Side-chain choices in a minibinder against the repressor RspR

The target was the HTH-type transcriptional repressor RspR from Burkholderiales.

Target sequence: MVQRAQTPQRAGADTPKATLSEQAYEYLQNDLLSGAFPPGEKLKPQTLQERYGVGISPIREALMLLSCDGLVTNEGQRGFRVAEASRDDLLDILEARKKIEGELLVDAIKHGDEEWGAQITAAFYKLVHTPLPAPDDIQAANRWELAHRRFHASLISAARSAWLRRIDEQLVRHSERYRRMRFTAPLPKEALARDIVREHQELMEAVLDRDAPRARKLLLAHIDETAQVVAQLLP

Starting binder sequence: GLLTPEEREGLTPDELAEKLKEAVLEQYGEYISQSSYEYFAESLDYFVDENPDLTPEQYDEIAEHILFLIFLG

All structures and binding outcomes described here were predicted by computer, not measured.

The first candidate carried L69Y, and the modelled interface improved. In the binder's third helix, Leu69 had touched only target Pro133. Tyrosine kept that contact, reached target Trp144 and Arg179, and formed a hydrogen bond to Glu145. The larger aromatic side chain probably filled space that leucine had left open. This candidate became the current lead.

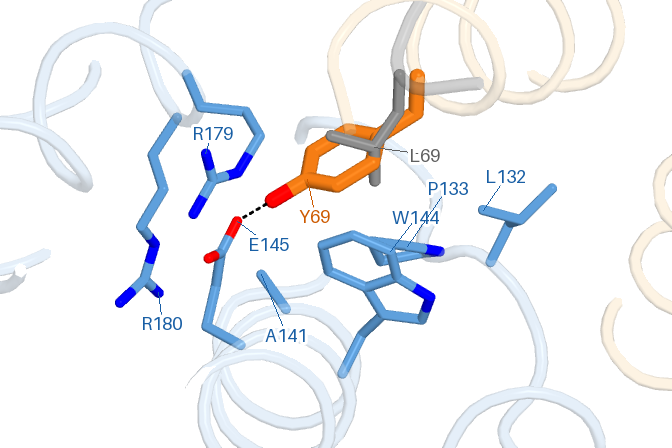
L69Y beside target Pro133, Trp144, Glu145 and Arg179, with the old side chain gray, the new one orange and target residues blue. Dashes in these pictures mark polar contacts in a single prediction; only those that persist from model to model count as bonds in the text.

With S43M+I66K, the modelled interface deteriorated sharply. Binder Ser43, in the second helix, had hydrogen-bonded to the backbone of target Leu132, while Ile66, in the third, lay against the same loop residue. The mutant could not be placed reliably on the target. Added bulk at 43 or a charge beside the nonpolar leucine could have been responsible.

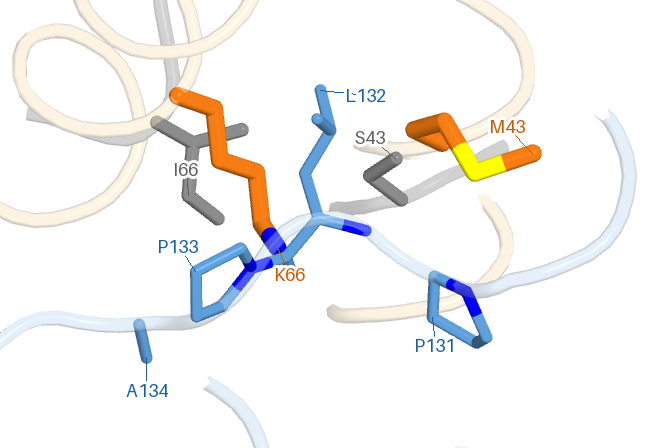
S43M+I66K beside target Pro131, Leu132, Pro133 and Ala134.

Y28S+Y69L caused a large deterioration of the modelled interface, leaving no dependable binding arrangement. The pair removed the first-helix ring that had touched target Leu192 and undid the earlier gain at binder position 69. The size of the loss suggested that Tyr28 also mattered, although it was never changed alone.

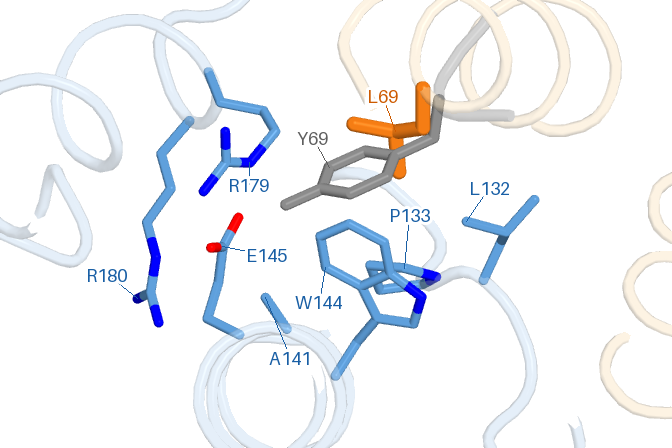
Y69L near target Pro133, Trp144, Glu145 and Arg179.

The next candidate, S36E+L72F, also made the modelled interface much worse. Binder Ser36 had sat at the edge of target Arg194, Asp195 and Ile196, and binder Leu72 had rested on Arg179 and Val229. Glutamate might have been repelled by Asp195, or phenylalanine might have been too bulky, but the predicted complex was too uncertain to tell.

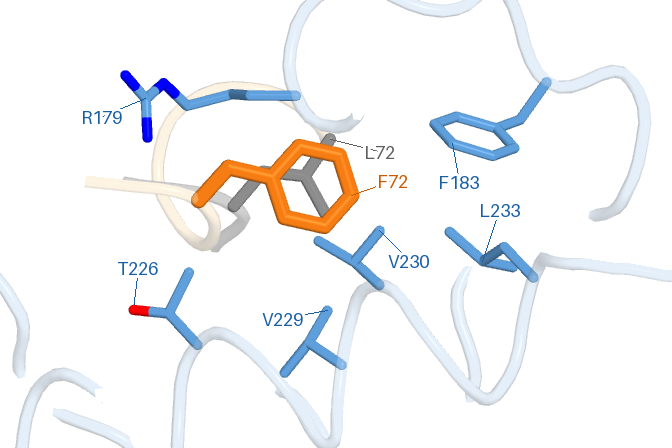
L72F among target Arg179, Phe183, Val229 and Leu233.

F40Y+I66T left the modelled interface essentially unchanged. Either ring at binder position 40 only grazed target Leu132. Threonine at 66 exchanged isoleucine's contact with that leucine for glancing contacts along the target loop, so a smaller, uncharged residue seemed tolerable there. Neither mutation was kept.

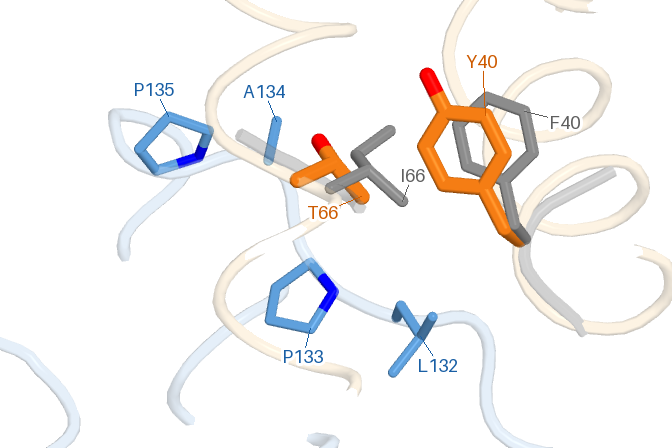
F40Y+I66T along the target loop from Leu132 to Pro135.

When E42F+I62A was introduced, the modelled interface improved. Binder Glu42 had made no steady contact, whereas phenylalanine extended from the second helix onto target His129 and Pro131, whose rings offer good surfaces for an aromatic group. In the third helix, Ala62 largely withdrew from target Ala134, while binder His65 gained contact with it and a hydrogen bond to the Pro133 backbone. Either mutation could have contributed, and both joined Tyr69 in the current lead.

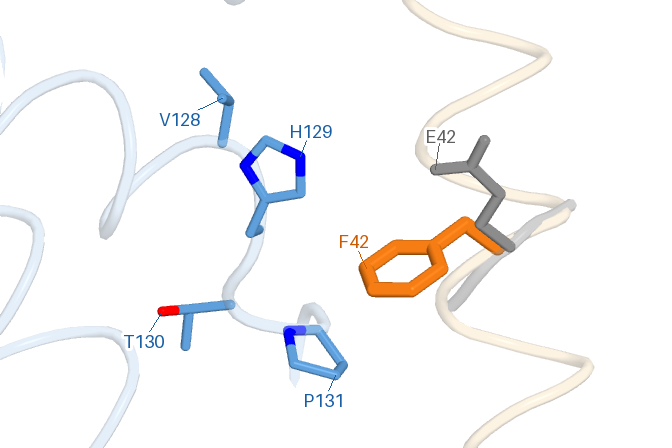
E42F beside target His129 and Pro131.

S43V alone made the modelled interface deteriorate severely, and no trustworthy complex emerged. Serine had fitted against target Pro131 and Leu132 while hydrogen-bonding to the latter's backbone. Valine is branched and has no hydroxyl, so it probably both crowded the loop and forfeited that bond.

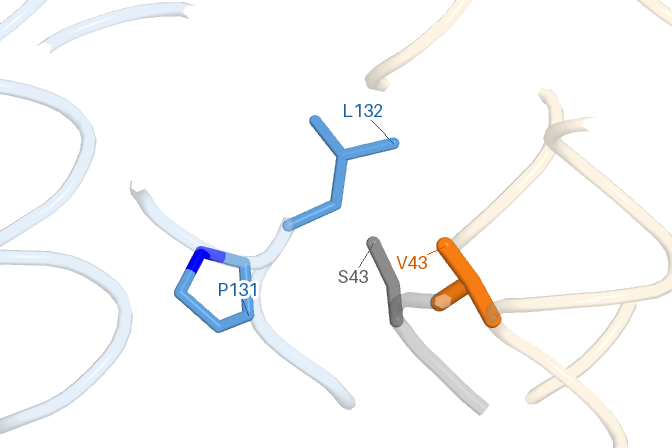
S43V next to target Pro131 and Leu132.

The modelled interface held steady with L67F+F71N. Near the end of the binder's third helix, Asn71 lost phenylalanine's packing against target Ala191 and Arg194, but still touched Leu187 and Leu192 and kept its backbone hydrogen bond to Arg194. Binder Phe67 settled against target Leu192, where leucine had only brushed Leu187. Gains and losses may have cancelled, and the current lead was retained.

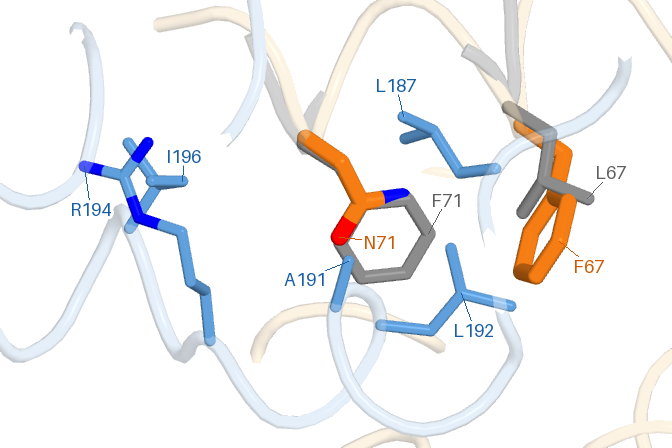
L67F+F71N near target Leu187, Ala191, Leu192 and Arg194.

Y69F+I70L improved the modelled interface and gave a new current lead. Binder Phe69 lost tyrosine's interaction with target Glu145, including the hydrogen bond, but stayed against Leu132, Pro133, Trp144 and Arg179. This suggested that the ring mattered more than the hydroxyl. Binder Leu70 touched target Leu132 as isoleucine had, and a hydrogen bond to target Asp195 shifted from binder Ser35 to Ser36. The contacts did not reveal which mutation brought the gain.

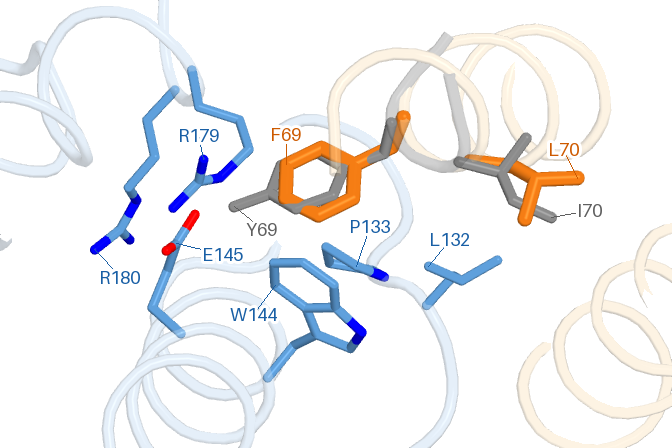
Y69F+I70L with target Leu132, Pro133, Trp144, Glu145 and Arg179.

Under I66W, the modelled interface deteriorated greatly. Isoleucine had lain against target Leu132 and Ala134. Tryptophan also reached Pro133 and formed hydrogen bonds to the loop backbone, yet binder Tyr31 and Phe71 lost target Leu192, and binder Phe69 lost Arg179. The large indole probably shifted the binder, gaining local contacts at the expense of the overall fit.

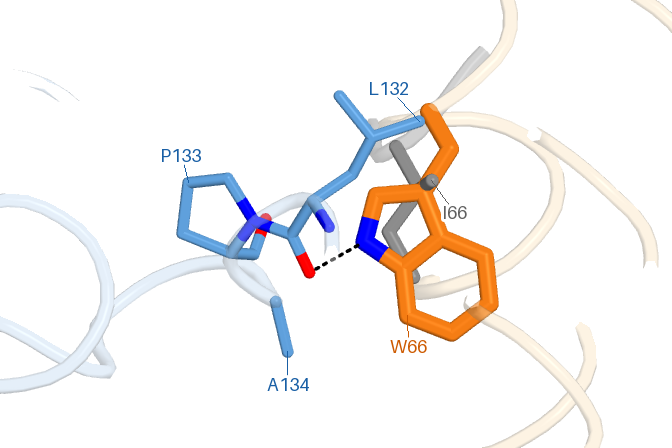
I66W against target Leu132, Pro133 and Ala134.

F69W made no appreciable difference to the modelled interface and was not carried forward. Tryptophan retained phenylalanine's partners and added target Glu145 and Arg180. This site evidently had room for a larger ring, but phenylalanine appeared to cover the useful surface already.

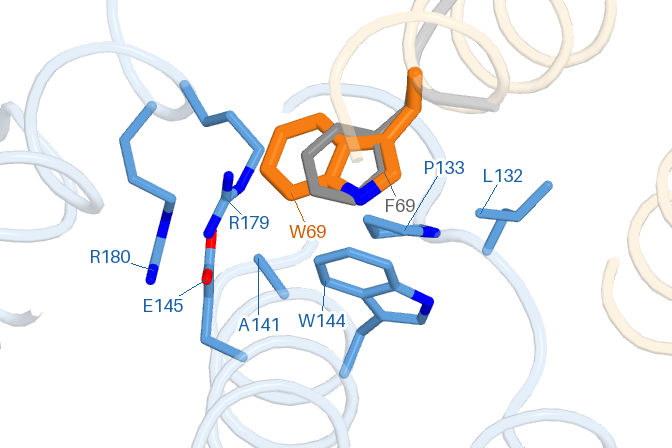
F69W among target Pro133, Trp144, Glu145, Arg179 and Arg180.

The candidate bearing L70Q showed an improved modelled interface and became the current lead. Glutamine touched target Leu132 just as leucine had, so the local contacts did not explain the gain. Elsewhere, binder Ser35 regained its hydrogen bond to target Asp195, Ser36 switched from Asp195 to the Arg194 backbone, and Leu72 reached Val230, while Gly73 lost its bond to His148. A small adjustment in the binder's seating may have been involved.

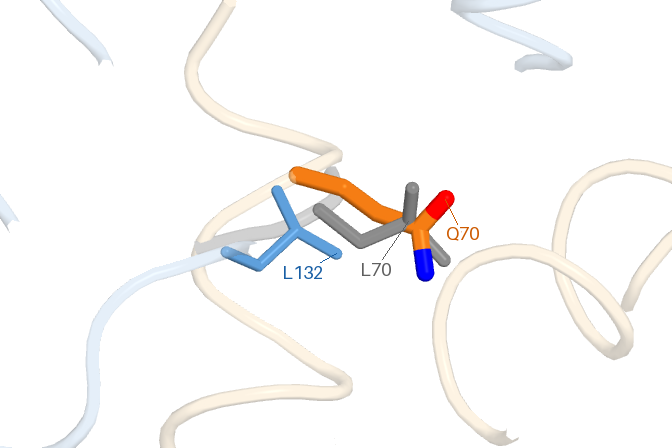
L70Q beside target Leu132.

After F71H, the modelled interface deteriorated. Histidine kept the backbone hydrogen bond to target Arg194, but rested only on Ala191, whereas phenylalanine had covered Leu187, Leu192 and Arg194. Polarity alone was an unlikely cause, since asparagine had been tolerated here alongside L67F. That asparagine had stayed in touch with both target leucines, suggesting that their loss was what hurt.

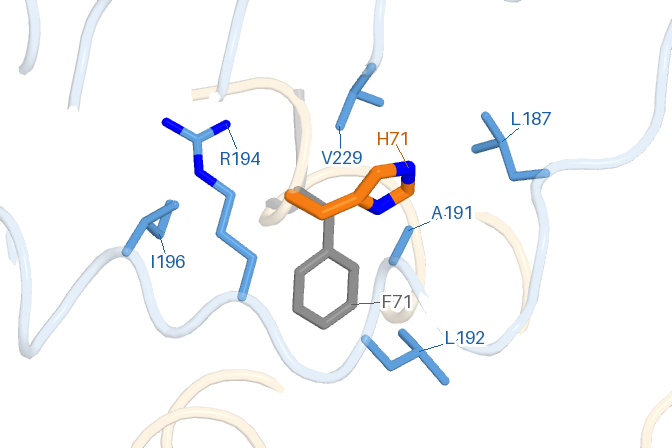
F71H near target Leu187, Ala191, Leu192 and Arg194.

Y39V+S43N brought a steep deterioration in the modelled interface. From the binder's second helix, Tyr39 had hydrogen-bonded to target Trp144 and the backbones of Leu127 and Thr130, while lying against Leu132 and Val197. Valine made none of those bonds and scarcely reached the surface. Asn43 preserved the bond to the Leu132 backbone but lost target Pro131, and binder Phe42 came away from His129 and Pro131. Losing the tyrosine network was a plausible cause, although position 43 had already been sensitive on its own.

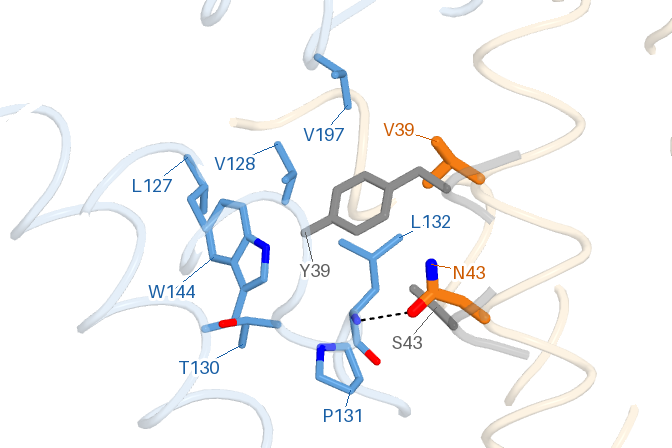
Y39V+S43N with target Leu127, Thr130, Pro131, Leu132, Trp144 and Val197.

With Y31D, the modelled interface stayed about the same. This first-helix position gave up tyrosine's contact with target Lys189 and touched Leu192 instead. No salt bridge to the lysine appeared, and the mutation was not adopted.

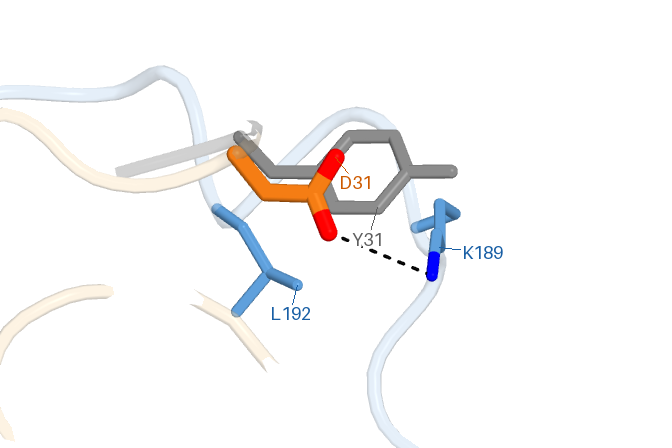
Y31D beside target Lys189 and Leu192.

Y46V likewise had little effect on the modelled interface, and the current lead stood. Valine in the second helix still met target Pro131, suggesting that a modest nonpolar side chain could do the tyrosine's job.

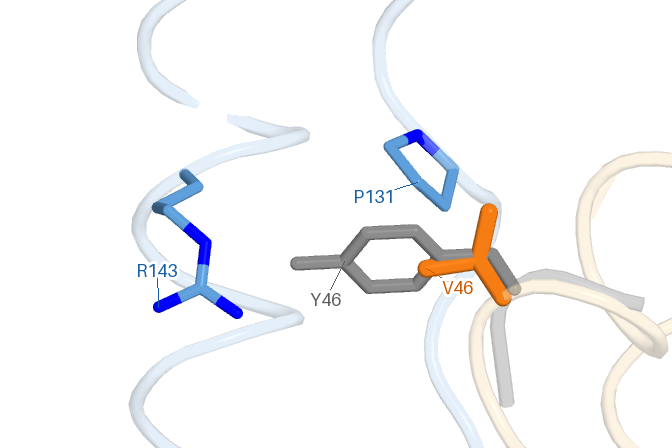
Y46V near target Pro131 and Arg143.

The best design overall was the candidate that introduced Gln70. It differed from the start by E42F+I62A+L69F+I70Q, and its modelled interface was greatly improved and confidently predicted.

Final binder sequence: GLLTPEEREGLTPDELAEKLKEAVLEQYGEYISQSSYEYFAFSLDYFVDENPDLTPEQYDEAAEHILFFQFLG

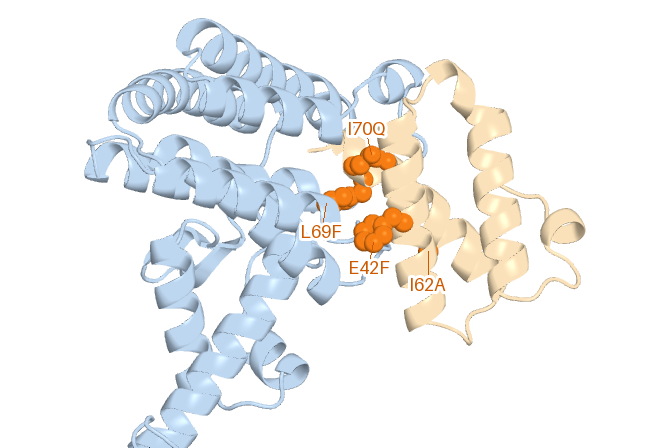
The final complex, with the target pale blue, the binder pale orange and the side chains that differ from the start as orange spheres.

Taken together, the predictions favored a binder whose second and third helices fitted closely around the target loop from Thr130 to Pro135. The preferred arrangement had a hydrogen-bonding tyrosine at binder position 39, a small serine at 43, a medium-sized uncharged residue at 66 and an aromatic ring at 69 reaching target Trp144 and Arg179. Glutamine was favored over leucine at 70, and Phe42 and Ala62 were favored as a pair. Beyond that loop, binder Tyr28 and Phe71 covered target Leu192, Leu72 met the surface around target Phe183 and Val230, and serines at 33, 35 and 36 supplied hydrogen bonds to target Arg194 and Asp195. Binder positions 31 and 46 tolerated smaller residues.

The predictions most clearly disfavored valine at 43, tryptophan at 66 and, less strongly, histidine at 71. Paired mutations also cast suspicion on charges at 36 or 66, added bulk at 43 or 72, and removal of the rings at 28 or 39.